The starting design was an antibody Fv set against a transcriptional repressor from Bacillales. The structures and outcomes described here were all computed, and none comes from an assay.

Target sequence: MDDHIVSVTQQVKHLGKRLTIQRRAVLLLMLTTRKFYTAKDIYHALKNEMPNITLSTVYTSLRFFVKMGIFKEHVHHDSPNQFECVVTMDEIQLPEVI

Starting design: VH: QVQLVQSGAEVQKPGASVKVSCKASGYTFLGEEINWVRQATGQGLEWMGWMFPFNGNTGYAQKFQGRVTLTRNTSISTAYMELTSLRSEDTAVYYCATGIESPDDDDDRLTYWGQGTLVTVSS VL: DIQLTQSPSSLSASVGDSVTITCRASQGSYGALAWYQQRPGKVPEVLIYADDKLQSGVPSRFSGSGSGTDFTLTISSLQPEDVATYYCQKDDIVTWTFGQGTRLEIK

Computed backbone of the complex, before any changes:
Amino acid sequence: MDDHIVSVTQQVKHLGKRLTIQRRAVLLLMLTTRKFYTAKDIYHALKNEMPNITLSTVYTSLRFFVKMGIFKEHVHHDSPNQFECVVTMDEIQLPEVI
Amino acid sequence: QVQLVQSGAEVQKPGASVKVSCKASGYTFLGEEINWVRQATGQGLEWMGWMFPFNGNTGYAQKFQGRVTLTRNTSISTAYMELTSLRSEDTAVYYCATGIESPDDDDDRLTYWGQGTLVTVSS
Amino acid sequence: DIQLTQSPSSLSASVGDSVTITCRASQGSYGALAWYQQRPGKVPEVLIYADDKLQSGVPSRFSGSGSGTDFTLTISSLQPEDVATYYCQKDDIVTWTFGQGTRLEIK
């Protein structure tokens, strides 16, 4: 294997953290859509499938992945900041849900 | 028990640099960002930046961009704040602080603070 | 970076009074708001997090409310030990901001 694979599960376990259902949902949205999103965009995109998700939970998930280097924040002067996933589906290893 | 223990008070001249240490214990050092906050005498709290020990990633307040460098030594669970080109208005108490995330707690807040390090900049 | 403006900058009240401190953000952010108490000579301590959640060990006379850009800390039935400076704090993912503080005195 010449490529580096990002194992979110192993990184999370190494940090003494867990990949919550909410964090996984945010990550999968960003991996599959490949769009620049605001936190509110992510919230609205997930709300129907996860009716209990809050904007606060989306926010803490974004912070988590930005710290991990998996997301990048783009700061805008006169508009809400946008986020992108800087890894591709082929560059990442996620556990099965459940 | 979570503890953040900082290095001792510093006296520096204008134009010099200072490096404050923050030794962490009682939690998984790699897993929680360390924030640096300063407070001039009789003034409010001023956030300087965060550093994530796992990978060394940082975020800085615009006011300090280019003058502050946040680092760590993971083998001794210690974070560092270096501030360069010191001026008299940099005289302040400098704190390191962290929040500890748990499964039932998904918000960021600074629950644990170091004791503070007084940095005095005078000619 | 967002800015947080607290009102009032200082206030004086009597034991048993109820007081309200406001925190206004210069723009909307997605991060939750926290409130801190700093007693004279002490390090700051969390009172309220996630806009309105009471930190463990904090008396229930402290409460938080608000959303968007306008937030409020309420202290009911003031006690002598509530002499402190109070700060709001909010973040926008990669940056954090404190309000300028509200100094509370008890008369």

Numbering runs sequentially along each chain, not by an antibody scheme. Binder residues are marked VH or VL, and unmarked residues belong to the target.

The Fv met a basic surface with acidic side chains. VH Glu32 paired with Lys17, VH Glu101 with Lys17 and Arg23, and VH Glu33 with Arg63 and Lys67, while VH Asp108 and VL Asp91 also reached Arg63. VH Phe52 and Phe54 lay against Leu15 and its neighbors, and VL Tyr30 and Ile93 rested on Tyr59.

The first step combined VH T28S, E33P and D106N, and the modeling suggested looser binding than the start. No reliable pose emerged, so new contacts could not be read. VH Thr28 and Asp106 had only grazed the target, whereas VH Glu33 in CDR-H1 had bridged Arg63 and Lys67. Losing that charge was a plausible cause, though untested alone.

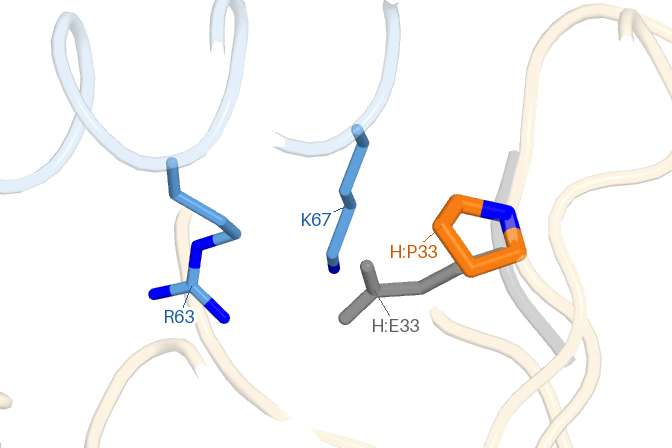
VH E33P is shown with target Arg63 and Lys67, the old side chain in gray, the new in orange and the target's residues in blue. In every panel, a dashed line is a polar contact in that particular model; the text counts only contacts that most of the models share.

Next came VH D108P in CDR-H3. Put simply, it was predicted to stick more tightly, and it became the parent sequence, the base for further swaps. Proline gave up the salt bridge to Arg63 but still leaned on that side chain, and elsewhere VH Phe54 reached Met68. Arg63 had other acidic partners, so a stiffer loop may have been worth more than the charge.

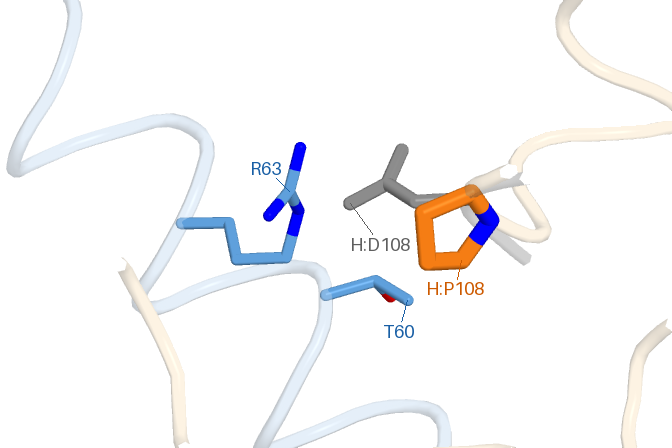
VH D108P is shown with target Thr60 and Arg63.

A variant with VH E33H and VL D92Y was built from that parent and computed to be much the weaker binder. Histidine stayed against Lys67 but formed no salt bridge there or with Arg63. In CDR-L3, the swap to tyrosine cost a backbone hydrogen bond to Tyr59. VH Asn55 and Asn57 also let go of the Lys67 backbone.

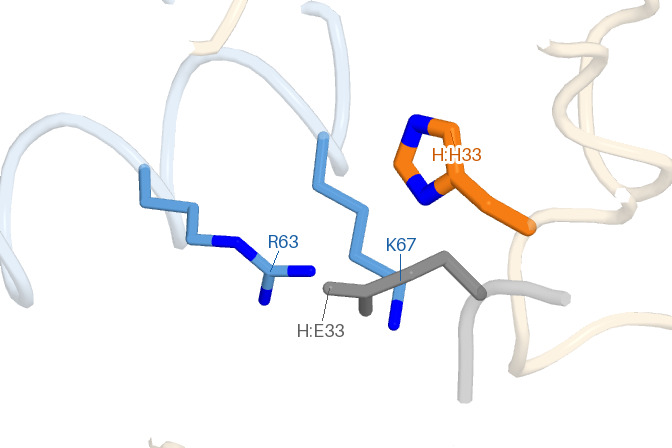
VH E33H is shown with target Arg63 and Lys67.

For VH L30I and D106T with VL G31S and A32L, the model expected binding to rise, and all were carried forward. VH Ile30 settled against His14 and Leu15, where leucine had only brushed Leu15. In CDR-L1, VL Ser31 traded a backbone hydrogen bond for packing on Tyr59, and VL Leu32 newly reached Ser56. VH Thr106 gave up aspartate's bonds to Arg23 and Thr60. Added packing may have outweighed that loss, but no single swap could be credited.

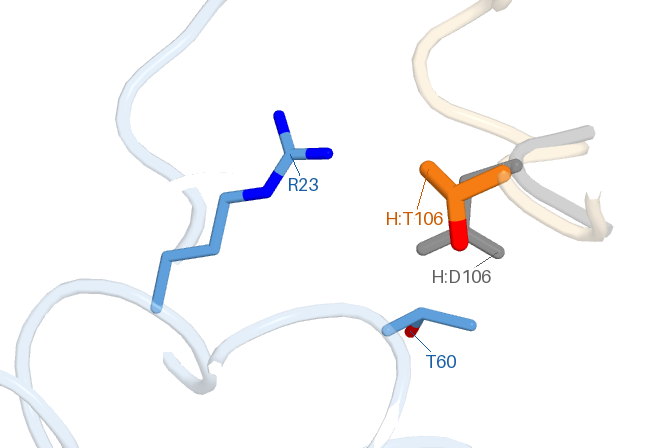
VH D106T is shown with target Arg23 and Thr60.

The form carrying VH E32Q with VL D92K and I93F gripped the target far less tightly in the prediction. Neutral glutamine lost the salt bridge to Lys17. VL Lys92 removed a like charge near Glu73 but found no lasting partner. VL Phe93 covered much the same patch as isoleucine, from Tyr59 to Phe83, but the hydrogen bonds from VL positions 91 and 93 to Tyr59 disappeared, perhaps because the bulkier ring displaced the loop.

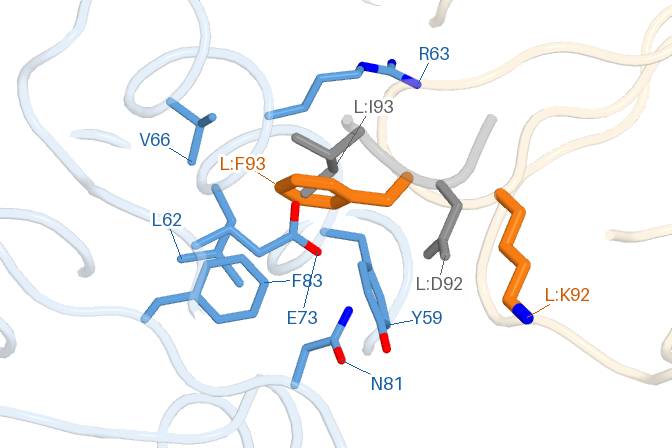
VL I93F and D92K are shown with target Tyr59, Arg63, Glu73, Phe83 and neighbors.

The modeled complex suggested that VH F52L and F54L with VL V94T tightened binding, making this the new parent sequence. In CDR-H2 both leucines lay against Met68 and left Leu15, with VH Leu54 also meeting Gln11 and His14. VL Thr94 eased away from Glu73. VH Gly31, Glu32 and Glu101 now engaged Arg18, while VH Ile30 lost its packing. The smaller side chains may have let VH reseat itself.

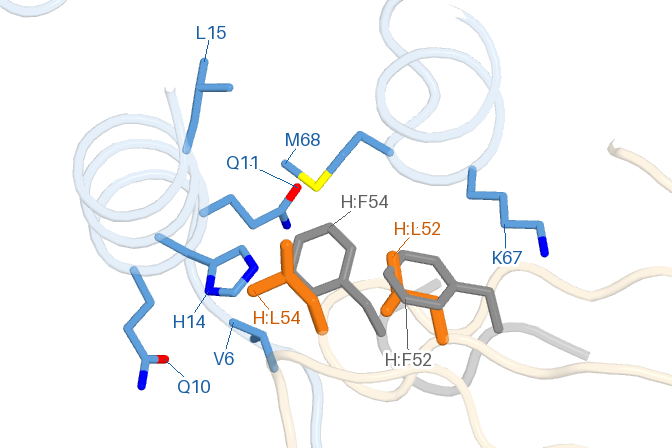
VH F54L and F52L are shown with target Gln11, His14, Leu15, Met68 and neighbors.

Another step joined VH N55L and D107L to VL L32I and T94P, and the binder was predicted to stick much less tightly. VH Asn55 had hydrogen-bonded to the backbone of Lys67 and Met68, which a leucine side chain cannot do. VL Ile32 gained packing on Tyr59, VL Asp91 lost a hydrogen bond to it, and the other swapped positions stayed marginal. The missing amide was the likeliest explanation.

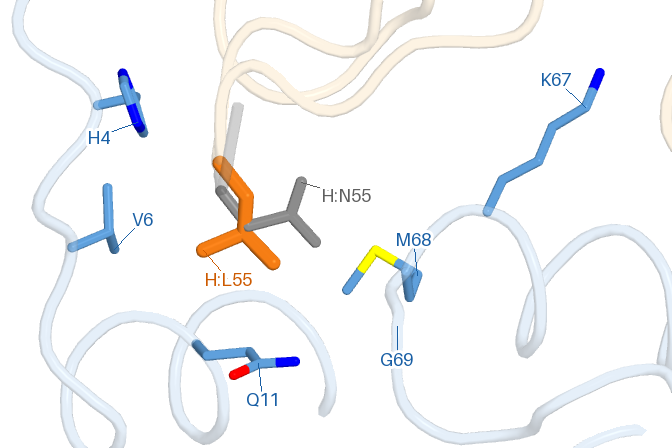
VH N55L is shown with target Gln11, Lys67, Met68 and neighbors.

The variant with VH E33D and VL L32G, D91L and W96L, built from the same parent, was modeled as the weaker binder. The shorter VH Asp33 held Lys67 but no longer reached Arg63. VL Leu91 still touched Arg63 but lost the salt bridge to it and the hydrogen bonds to Tyr59, and VL positions 32 and 96 lost their faint contacts. VH Glu101 picked up Arg63, apparently not enough to compensate.

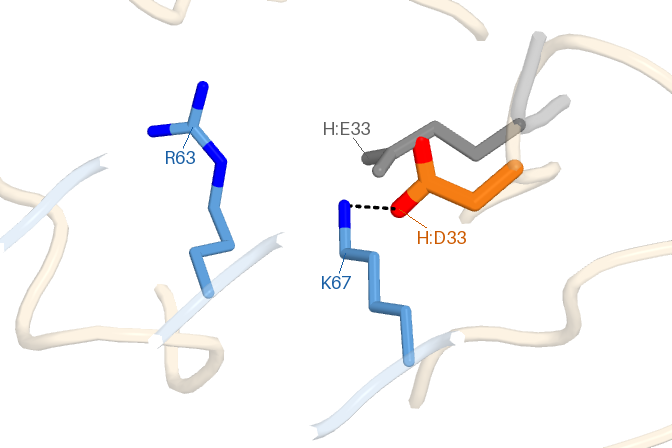
VH E33D is shown with target Arg63 and Lys67.

For VH T106V with VL Y30M and I93K, the model expected binding to fall. Valine met Arg23 as threonine had, and methionine kept most of tyrosine's contacts, losing Lys40 and adding a backbone hydrogen bond to Ser56. The larger change was at VL Lys93, which left the patch of Tyr59, Val66 and Phe83. A positive charge probably suited neither that greasy surface nor nearby Arg63.

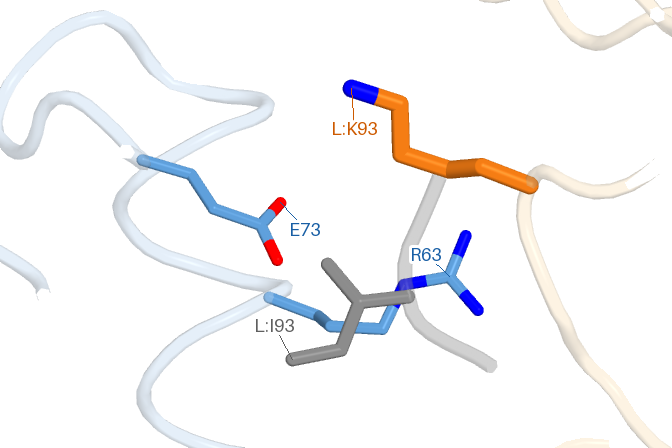
VL I93K is shown with target Arg63 and Glu73, the old binder laid onto the new pose.

The form with VH L52D and P53G plus VL T94S had a looser predicted grip. VH Asp52 exchanged packing on Met68 for a salt bridge to Arg18, but VH Glu32 lost its own bridge there. VH Leu54 left Met68, VH Asn55 released the Lys67 backbone, and the other swaps shed only light contacts. The new acid seemed merely to replace an existing ion pair at the expense of packing.

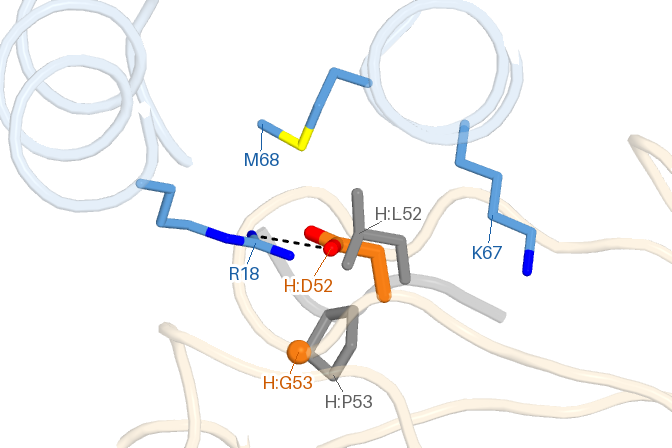
VH L52D and P53G are shown with target Arg18, Lys67 and Met68.

With VH E32D and L52P alongside VL S31D, the modeled complex pointed to much looser binding. The pose shifted, and VH Asp32 paired with Lys17 and Lys67 instead of Arg18. VH Pro52 lost Met68, and VL Asp31 only skimmed Tyr59, where serine had packed. The new salt bridges apparently did not repay the lost fit.

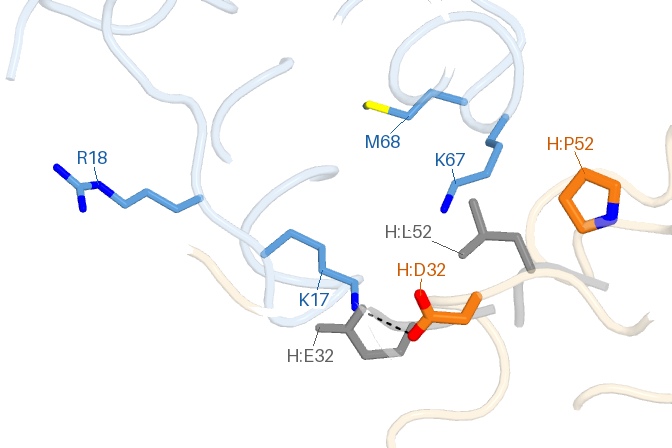
VH E32D and L52P are shown with target Lys17, Arg18, Lys67 and Met68.

VH T28N, made alone in CDR-H1, was predicted to make the binder stick less tightly. Threonine had no lasting contact, while asparagine added a hydrogen bond to the Leu15 backbone. The contacts did not explain the decline.

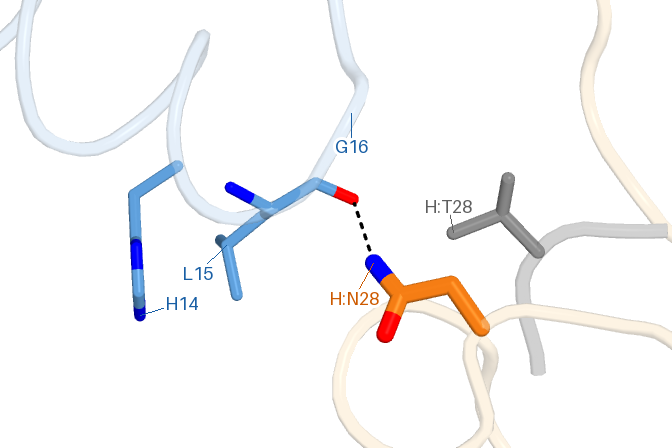
VH T28N is shown with target His14, Leu15 and Gly16.

The VH E101L and VL Y30R variant, again built from the parent sequence, was computed to be by far the weaker binder. VH Leu101 lost the salt bridges to Arg18 and Arg23 and made no stable contact, and VH Gly31 released Arg18 too. VL Arg30 kept Leu55 and Tyr59 but lost Ala39 and Lys40. Both swaps made the binder more positive, probably a poor match for this basic face.

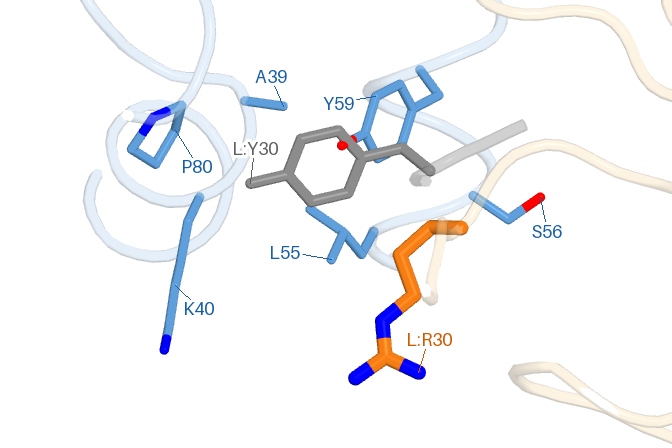
VL Y30R is shown with target Ala39, Lys40, Leu55, Tyr59 and neighbors.

For VH T28N together with VH D107Y, the model expected binding to rise, and the pair entered the parent sequence. VH Asn28 only brushed His14, and VH Tyr107 had no persistent contact where aspartate had grazed Thr60. Framework VH Thr74 gained a hydrogen bond to the His4 backbone, while VL Asp91 lost one to Tyr59. Since VH T28N alone had fared worse, the gain appeared to depend on VH D107Y, possibly through the shape of CDR-H3.

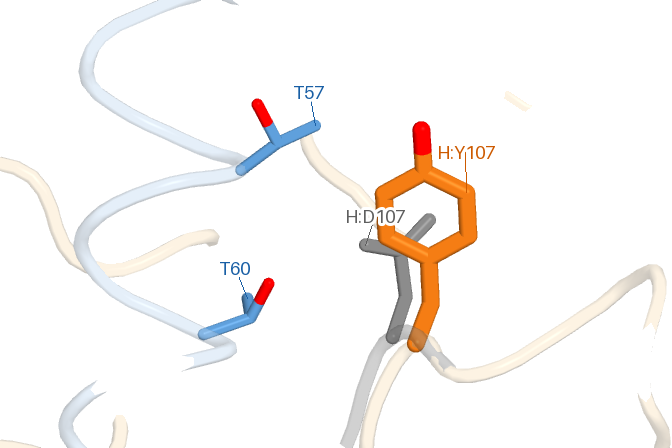
VH D107Y is shown with target Thr57 and Thr60.

The VL D92E form was predicted to grip about as tightly as its parent, and the swap was not kept. Both acids only grazed Tyr59, so the extra length seemed to matter little.

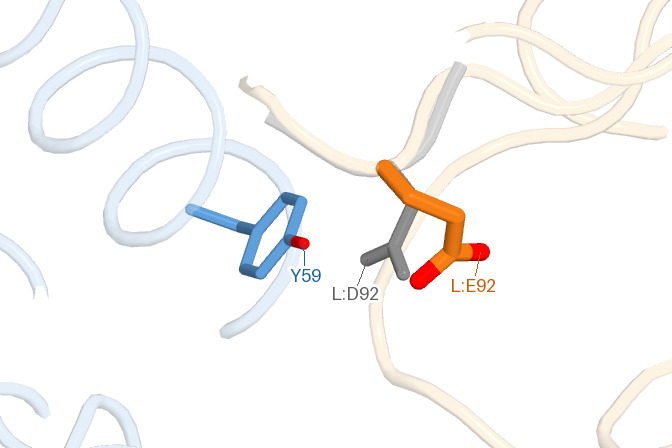
VL D92E is shown with target Tyr59.

The best design overall carried VH T28N, L30I, F52L, F54L, D106T, D107Y and D108P with VL G31S, A32L and V94T. It was predicted to bind far better than the start, with a confidently modeled interface.

Final design: VH: QVQLVQSGAEVQKPGASVKVSCKASGYNFIGEEINWVRQATGQGLEWMGWMLPLNGNTGYAQKFQGRVTLTRNTSISTAYMELTSLRSEDTAVYYCATGIESPDDTYPRLTYWGQGTLVTVSS VL: DIQLTQSPSSLSASVGDSVTITCRASQGSYSLLAWYQQRPGKVPEVLIYADDKLQSGVPSRFSGSGSGTDFTLTISSLQPEDVATYYCQKDDITTWTFGQGTRLEIK

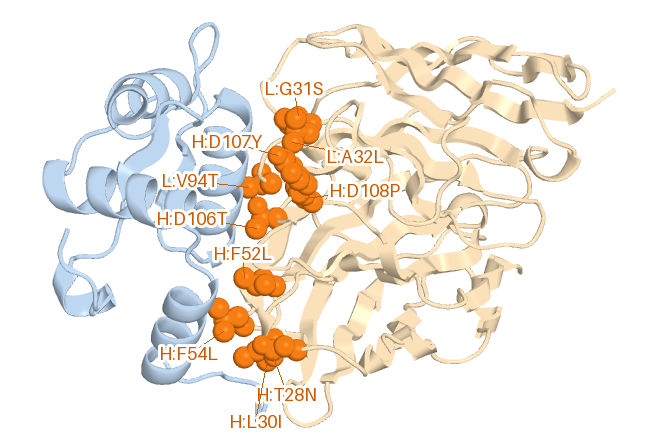
The whole final complex is shown with the target in pale blue, the binder in pale orange and the side chains that differ from the start as orange spheres.

Although most swaps were tested in groups, the predictions favored a consistent pattern. The target's basic residues called for well-placed acids: VH Glu32 and Glu101 at Arg18, with the latter also at Arg23, VH Glu33 across Arg63 and Lys67, and VL Asp91 at Arg63. Met68 suited leucines at VH 52 and 54, while VH Asn55 and Asn57 supplied amides for the nearby backbone. VL Ile93 suited the Tyr59, Val66 and Phe83 patch, with VL Tyr30 covering Leu55 and Tyr59. Not every acid was needed, since the favored CDR-H3 had threonine, tyrosine and proline at VH 106 to 108.

The predictions argued against neutralizing the anchoring acids, shortening VH Glu32 or Glu33, adding positive charge at VL 30, 92 or 93, and giving up the leucine at VH 52 or the amide at VH 55. An added hydrogen bond or salt bridge was not by itself a sign of better predicted binding.